Side-chain swaps in a minibinder against GlcNAc-PI de-N-acetylase

The target was a bacterial GlcNAc-PI de-N-acetylase.

Target sequence: MNILAIGPHPDDIEFGCGGALIKYIKKRHNVYLLVLTKGGIRGNGEVRKKEQEAAAEFMKAKQVFWGNFKDTEVPINNNLISTIEGVINKTKPHIIFFNYIDDTHQDHRVIAQACASATRYIKEALHYEVPTSQNFQPDIFVDIGDVLDKKLQLLGIHASQVDKTKVENLTILESARSCAIFRGYQGRVKYAEGFKAIRILKEI

Starting binder sequence: FYSEEFFKHFAGSPKPFRKALRLLAKAIDSGDKKLFKKAEKAAKKAAKKASPSERKILQGQILLFKEIN

Predicted starting complex, target first:
Amino acid sequence: MNILAIGPHPDDIEFGCGGALIKYIKKRHNVYLLVLTKGGIRGNGEVRKKEQEAAAEFMKAKQVFWGNFKDTEVPINNNLISTIEGVINKTKPHIIFFNYIDDTHQDHRVIAQACASATRYIKEALHYEVPTSQNFQPDIFVDIGDVLDKKLQLLGIHASQVDKTKVENLTILESARSCAIFRGYQGRVKYAEGFKAIRILKEI
Amino acid sequence: FYSEEFFKHFAGSPKPFRKALRLLAKAIDSGDKKLFKKAEKAAKKAAKKASPSERKILQGQILLFKEIN
Repeated sequence: MNILAIGPHPDDIEFGCGGALIKYIKKRHNVYLLVLTKGGIRGNGEVRKKEQEAAAEFMKAKQVFWGNFKDTEVPINNNLISTIEGVINKTKPHIIFFNYIDDTHQDHRVIAQACASATRYIKEALHYEVPTSQNFQPDIFVDIGDVLDKKLQLLGIHASQVDKTKVENLTILESARSCAIFRGYQGRVKYAEGFKAIRILKEI
Repeated sequence: FYSEEFFKHFAGSPKPFRKALRLLAKAIDSGDKKLFKKAEKAAKKAAKKASPSERKILQGQILLFKEIN
């Protein structure tokens, strides 16, 4: 299968669905990434781009596509939707993961809205959560117990971001572990990633 | 943990930074706490001449080692 994961900034994909993507790659599926900005406002955008590319290499994703939109200035327009549709046409994905629409970050809201439009014809589309997500109530759980350490290493490749939570003594690694435990309990395992289904075609 | 292609992105960085980065990566790959202590010392030395971005990278890798070991 071809899987496409879409994220606003470097590290969003790895936080939200890094465990699921690692599991798909272990099963010989093709994973593609689309990252819409370099995240340059709060960091060196070229460093973050290099970290994202290293993360893709570590998990053995097939390719990273770049939207090249400016951080904090992502417009809700046809150019954004067409950029996403262009990558969908190139990768022919069976499954698309993207960020949740209820979010405190303006870029996340705009990108999730554009993704909903661009993915309207894909049979399987799921939201993942990130720390800025609001009111996220997952209905699908992926057991990541076997790959949690690999997910944390994956997030650690975004080394410039690990200690940038703006919460004293809290790293994105701790946040991701805690999220996996919380969603694990809801999913009746120790560690899980939670997803909100937009659309799943079940065949019986 | 890292490929040579990853280290190539930092070929223009100061030698102390490049050394610390490689030692931290080796410590992360092995989980070796003695190697990690050596890598931490190298990172402290590298930080004296490191850019803000380079310091954040070294710190993130230190925090990664502590999280998984």

All structures and outcomes here were predicted by computation, and none was measured in an experiment.

Step 1 swapped the binder's Asp32 to Asn and Glu67 to His. Asp32, in a loop, had no stable contact. Glu67, on helix 4, lay against target Leu173, near the like-charged Glu174, and held Arg177 by a salt bridge and a backbone hydrogen bond. The variant was predicted to bind far less strongly than the template, meaning the best design so far. It could not be placed reliably on the target. Losing the charge pair may have contributed, but neither swap was tested alone.

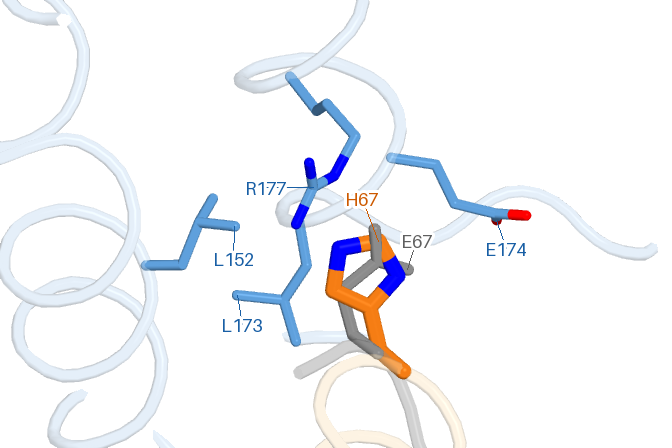
Glu67 to His beside target Leu152, Leu173, Glu174 and Arg177, with the old side chain gray, the new one orange and target residues blue. Each close-up shows one of several predicted models, with close polar atoms joined by dashes; some don't hold up in repeat predictions, and the text doesn't count them.

Step 2 swapped Ser3 to Met and Leu64 to Tyr. Ser3, in the N-terminal loop, hydrogen-bonded to target Glu57, while Leu64, on helix 4, sat against target Gln153, Gly156 and Leu173. With these introduced, predicted affinity fell sharply. No dependable pose emerged. Met could not replace the hydroxyl, and Tyr may have been too bulky for the leucine's space.

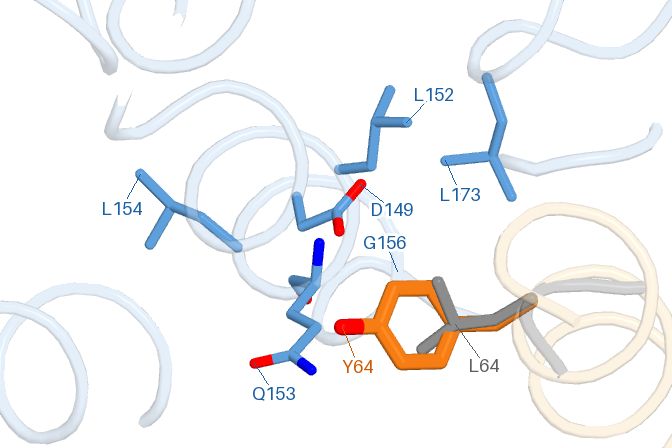
Leu64 to Tyr, overlaid on the template's pose, with target Asp149, Leu152, Gln153, Leu154, Gly156 and Leu173.

Step 3 swapped Phe1 to Met and Leu63 to Glu. Phe1 rested on target Gln153 and Ile157, and Leu63, on helix 4, touched target Val162, Asp163 and Thr171. With this pair, the modelled complex seemed much more loosely bound. Its geometry was uncertain, though a new carboxylate beside the target's Asp163 could have been repelled.

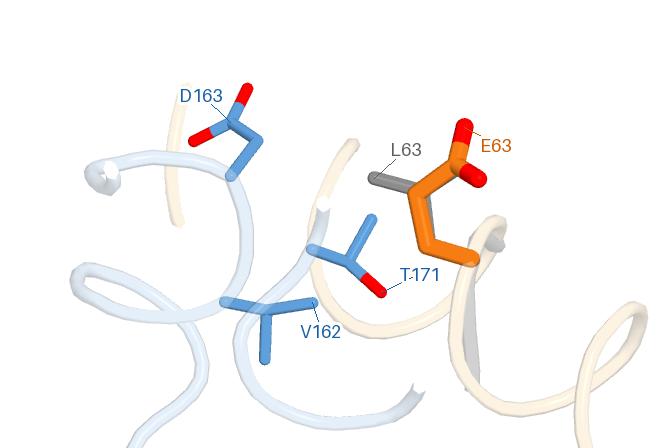
Leu63 to Glu, with target Val162, Asp163 and Thr171.

Step 4 swapped Tyr2, a loop residue touching target Ile157, to Leu. Predicted affinity after the swap was reduced. Leu still reached Ile157, but the binder's Lys56 lost target Ser160. The broad ring perhaps seated the N-terminus better.

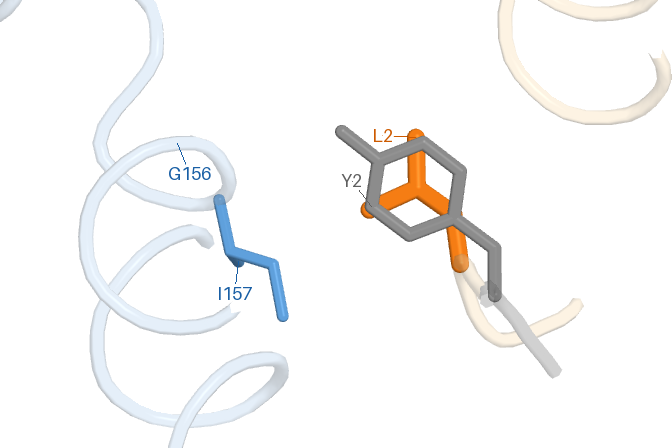
Tyr2 to Leu, with target Gly156 and Ile157.

Step 5 swapped Ile57 to Thr and Leu63 to Pro, both on helix 4. Ile57 touched target Val47, Ala159 and Ser160, and Leu63 touched target Val162, Asp163 and Thr171. For this pair, the model expected binding to fall steeply. It found no convincing placement. Proline tends to disrupt a helix, and Thr offers less nonpolar surface, so either could have hurt.

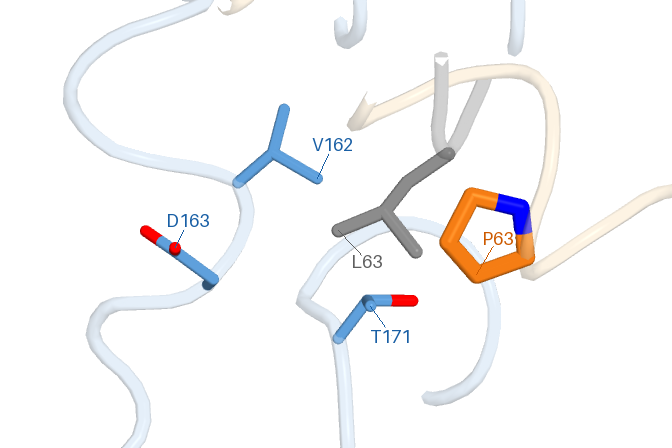
Leu63 to Pro, with target Val162, Asp163 and Thr171.

Step 6 swapped Phe1 to Tyr and Leu64 to Tyr. Both old residues touched target Gln153, the first also reaching Ile157 and the second Gly156 and Leu173. Binding was expected to decrease greatly relative to the template. The pose was unresolved, as in step 2, which cast suspicion on Tyr64 without isolating it.

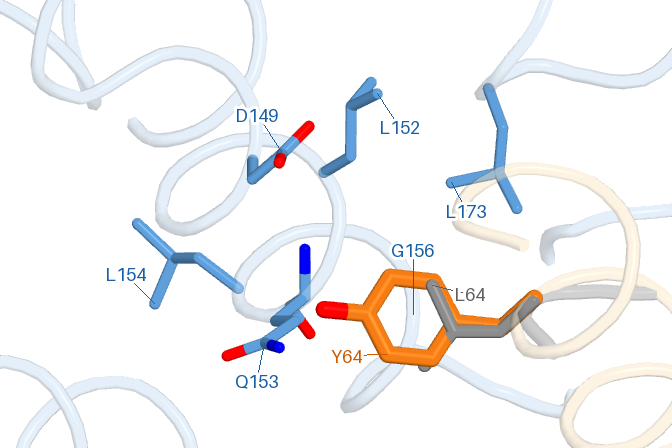
Leu64 to Tyr, overlaid on the template's pose, with target Asp149, Leu152, Gln153, Leu154, Gly156 and Leu173.

Step 7 swapped Glu67, the salt-bridge partner of target Arg177, to Val. In the prediction, this variant seemed to bind less strongly than the template. Val touched target Leu173 and Glu174 and kept the backbone hydrogen bond to Arg177, but the salt bridge went, as did the bond from binder Ser3 to target Glu57. The charge pair was probably worth more than any relief from repulsion by Glu174.

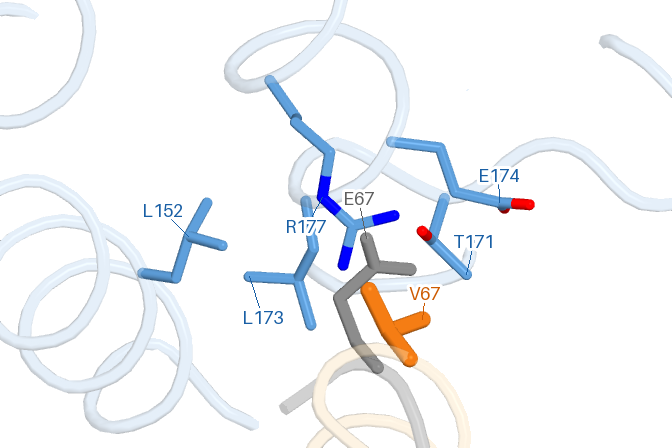
Glu67 to Val, with target Leu152, Thr171, Leu173, Glu174 and Arg177.

Step 8 swapped Phe1, which lay on target Gln153 and Ile157, to Ser. With Ser introduced, computed affinity fell. Ser made no lasting contact. The binder's Tyr2 and Glu5 picked up target Phe58, while its Phe6 and His9 lost their packing against target Ala54 and Lys50. The ring had apparently helped position this end of the binder.

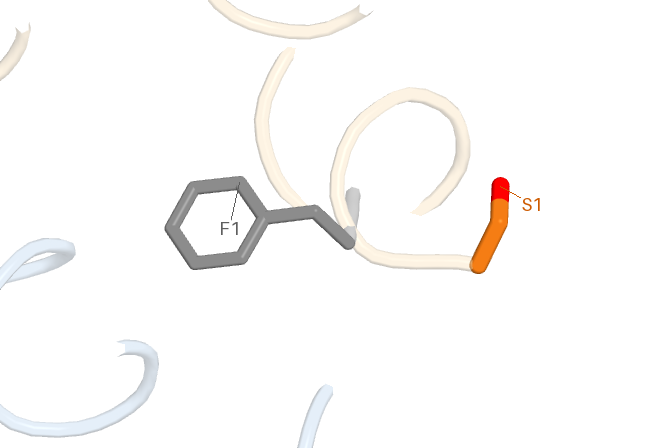
Phe1 to Ser, with the old binder overlaid on the new pose and no target residue near enough to draw.

Step 9 swapped the same Phe1, with its contacts to target Gln153 and Ile157, to Met alone. With Met, the modelled complex seemed more loosely bound. Met kept only Ile157, and binder Lys56 lost target Ser160 and Lys164. A flexible nonpolar chain was seemingly a poor substitute for the ring.

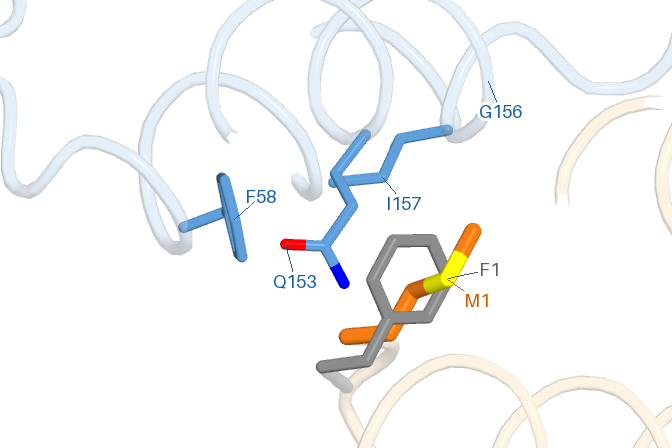
Phe1 to Met, with target Phe58, Gln153, Gly156 and Ile157.

Step 10 swapped Glu5 to Lys and Ile68 to Leu. Glu5, on helix 1, only grazed target Glu57, and Ile68, on helix 4, touched target Leu152 and Gln153. Predicted affinity after these swaps improved, and the variant became the template. Leu68 kept both contacts and added target Asp149, while Lys5 still just brushed Glu57. Either a better-fitting shape or a more suitable charge near that glutamate could have helped.

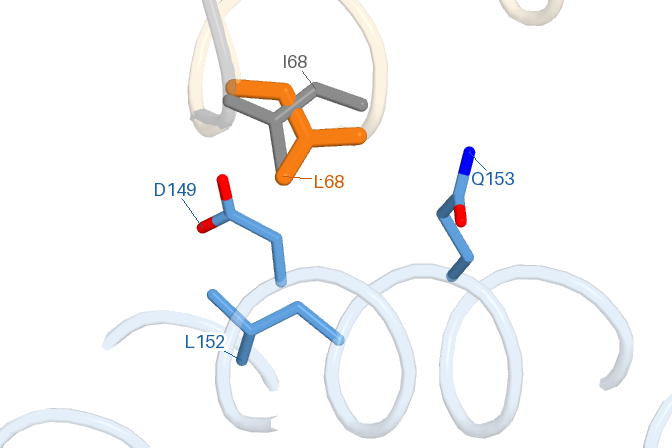
Ile68 to Leu, with target Asp149, Leu152 and Gln153.

Step 11 swapped Ile28 to Val and Glu67 to Ile. Ile28, on helix 2, hardly reached target Gln153, while Glu67 lay on target Leu173 and paired with Arg177. For these swaps, the model expected binding to fall a long way. Val28 settled against Gln153 and Ile67 against target Leu173 and Glu174, but both links to Arg177 vanished. Binder Phe1 also moved from target Gln153 and Ile157 to Phe58 and Lys150. As in step 7, losing the salt bridge was a plausible contributor.

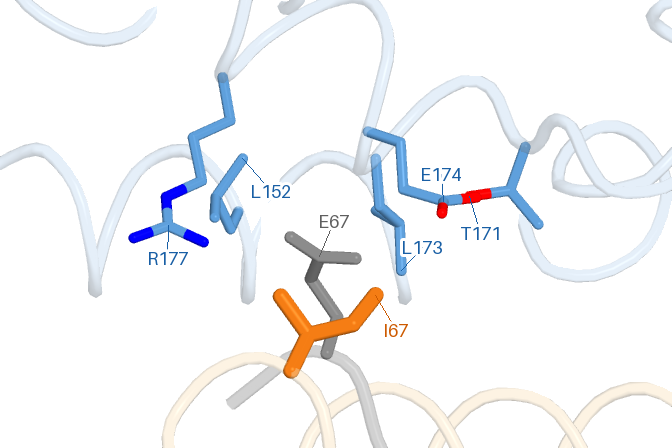
Glu67 to Ile, with target Leu152, Thr171, Leu173, Glu174 and Arg177.

Step 12 swapped Gly60, on helix 4 and in faint contact with target Ala159 and Val162, to Ser. Binding was expected to decrease relative to the template. Ser packed against both and hydrogen-bonded to the backbone of target Gly156, so the local contacts did not explain the result. The cost may have lain in rearrangement elsewhere, as binder Phe1 traded target Ile157 for Phe58 and binder Ser3 lost target Glu57.

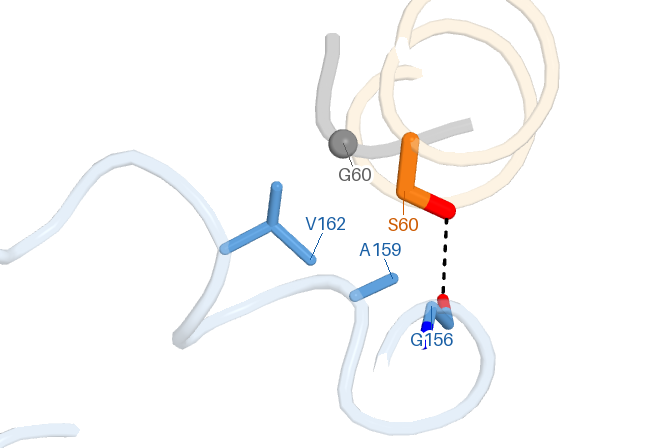
Gly60 to Ser, with target Gly156, Ala159 and Val162.

Step 13 swapped Phe10 to Tyr and Ile57 to Met. Phe10, on helix 1, had no consistent contact, and Ile57 touched target Val47, Ala159 and Ser160. The variant was predicted to bind more strongly than the template and replaced it. The binder shifted, with Tyr10 meeting target Ala54 and Met57 lying on target Ile157 and Ala159. Binder Phe1 left target Gln153 and Ile157 for a patch including Phe58, Met59 and Lys150. This seating probably buried the nonpolar side chains better, though neither swap could be credited alone.

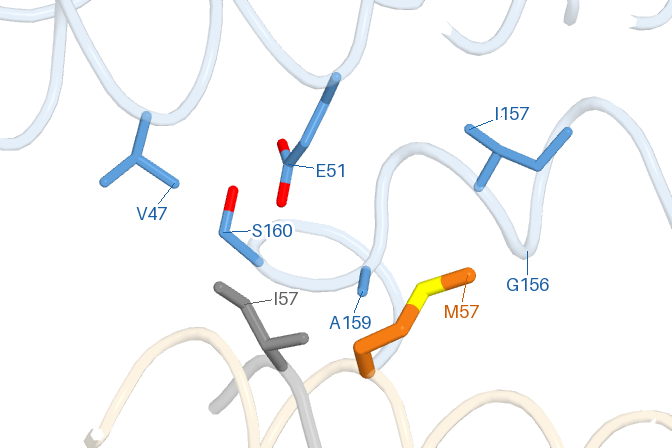
Ile57 to Met, with target Val47, Glu51, Gly156, Ile157, Ala159 and Ser160.

Step 14 swapped Ile28 to Glu and Leu64 to His. Ile28 now rested on target Gln153, and Leu64 on target Leu152, Gln153 and Leu173. With these introduced, predicted affinity fell sharply. Glu28 formed a salt bridge with target Lys150 and a hydrogen bond to Gln153, but binder Asp29 lost those same interactions. His64 touched target Asp149 and Gln153 and neither leucine. The variant likely gave up hydrophobic packing while merely relocating its polar bonds to Lys150 and Gln153.

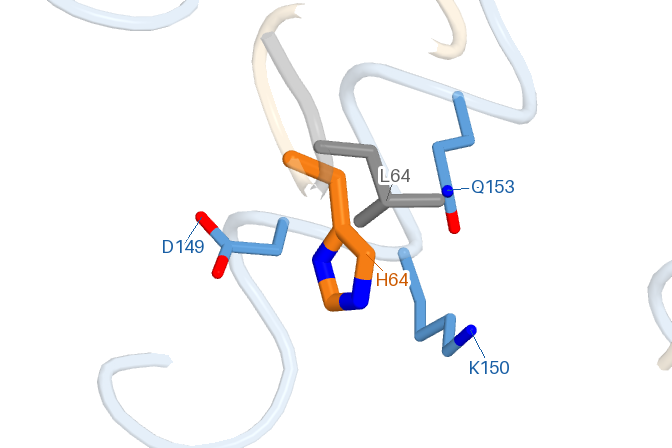
Leu64 to His, with the old binder overlaid on the new pose, beside target Asp149, Lys150 and Gln153.

Step 15 swapped Phe1 to Ile and Leu64 to Pro. Phe1 nestled among target Ile22, Phe58, Met59, Lys60 and Lys150, and Leu64 touched target Leu152, Gln153 and Leu173. With this pair, the modelled complex seemed more loosely bound. Ile1 kept only Phe58 and Lys150, Pro64 lost Leu173, and binder Asp29 again lost its polar bonds. Both smaller side chains probably underfilled their sites, and proline may have strained the helix.

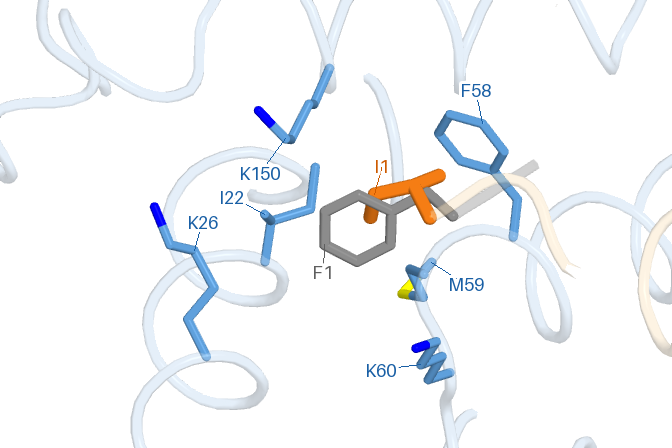
Phe1 to Ile, with target Ile22, Lys26, Phe58, Met59, Lys60 and Lys150.

Step 16 swapped Glu67 to Thr. In this template, Glu67 lay against target Leu173 and the like-charged Glu174, without a salt bridge. Predicted affinity after the swap was about unchanged, and the template kept Glu. Thr gave up that packing but made a backbone hydrogen bond to target Arg177. Unlike in the earlier swaps here, there was no charge pair to lose, which may explain the tolerance.

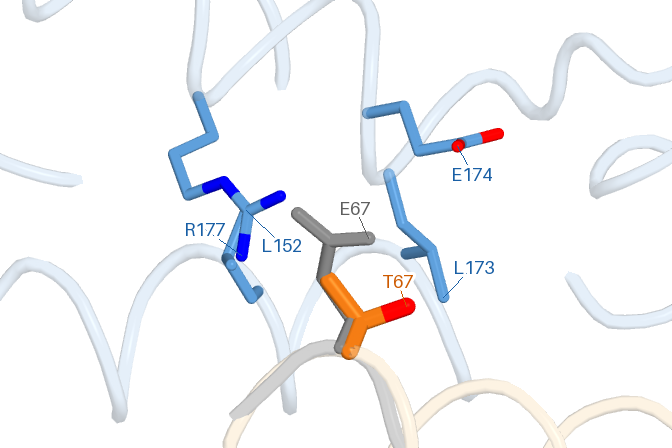
Glu67 to Thr, with target Leu152, Leu173, Glu174 and Arg177.

Step 17 swapped Phe1 to Trp and Phe6 to Glu. Phe1 occupied the patch around target Ile22, Phe58 and Met59, and Phe6, on helix 1, covered target Ala54, Phe58 and Ile157. For this pair, the model expected binding to fall heavily. No trustworthy pose remained. Trp may have been too large, and Glu would have put a charge against a nonpolar surface.

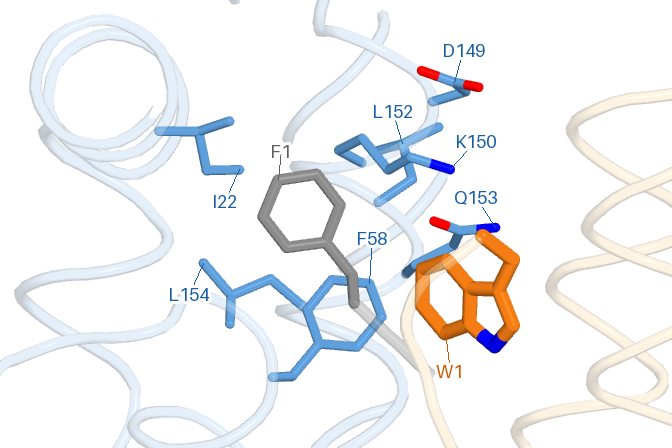
Phe1 to Trp, overlaid on the template's pose, with target Ile22, Phe58, Asp149, Lys150, Leu152, Gln153 and Leu154.

Step 18 swapped Gly60, which now only skimmed target Leu173, to Ala. Binding was expected to increase relative to the template, and the swap was kept. Ala packed against target Ala159 and Val162. Its methyl group probably filled a small gap and steadied the helix. Ser had reached the same residues, but it carried a polar hydroxyl and was tried before the pose shifted.

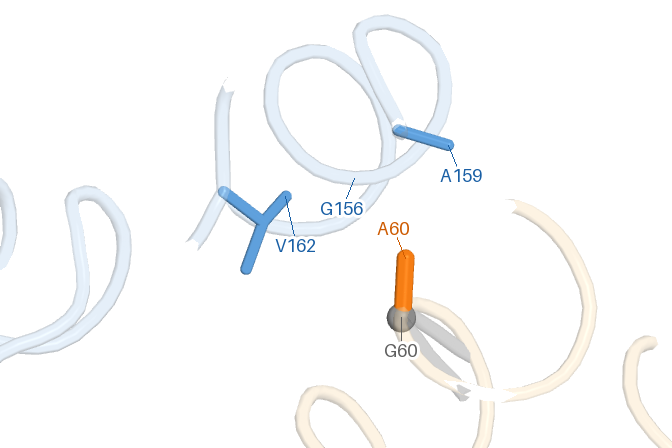
Gly60 to Ala, with target Gly156, Ala159 and Val162.

The best design overall combined Glu5 to Lys, Phe10 to Tyr, Ile57 to Met, Gly60 to Ala and Ile68 to Leu. It was predicted to bind far better than the starting binder, with a confidently modelled interface.

Final binder sequence: FYSEKFFKHYAGSPKPFRKALRLLAKAIDSGDKKLFKKAEKAAKKAAKKASPSERKMLQAQILLFKELN

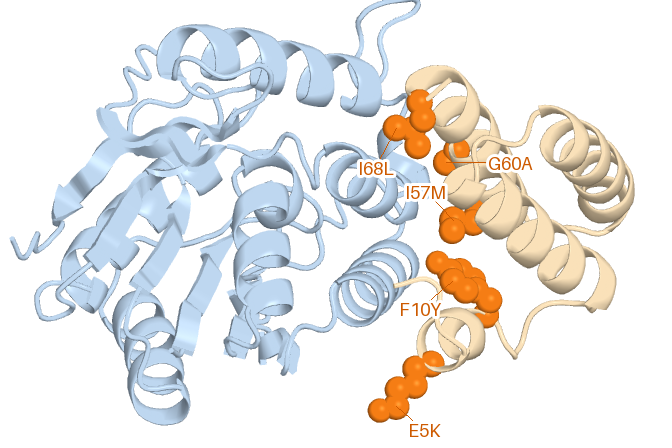
The final complex, with the target pale blue, the binder pale orange and the side chains that differ from the start as orange spheres.

Taken together, the predictions favored a binder with two hydrophobic clusters. One was aromatic and near the N-terminus: Phe1 on target Ile22, Phe58, Met59 and Lys150, Tyr2 on target Phe58 and Gln153, Phe6 on target Ala54, Phe58 and Ile157, and Tyr10 on target Ala54. The other ran along helix 4: Met57 on target Ile157 and Ala159, a small Ala60 on target Ala159 and Val162, Leu64 on target Leu152, Gln153 and Leu173, and Leu68 on target Asp149 and Leu152. Around them, the favored design had complementary charges, with binder Asp29, Lys56 and Glu67 forming salt bridges to target Lys150, Asp163 and Arg177, respectively.

The predictions disfavored giving up the rings at binder positions 1 and 2, Ser at 60, and a nonpolar residue at 67 in place of a salt bridge. On the weaker evidence of paired swaps, they also argued against acidic residues at 6 and 63, Tyr or His at 64, and proline within helix 4.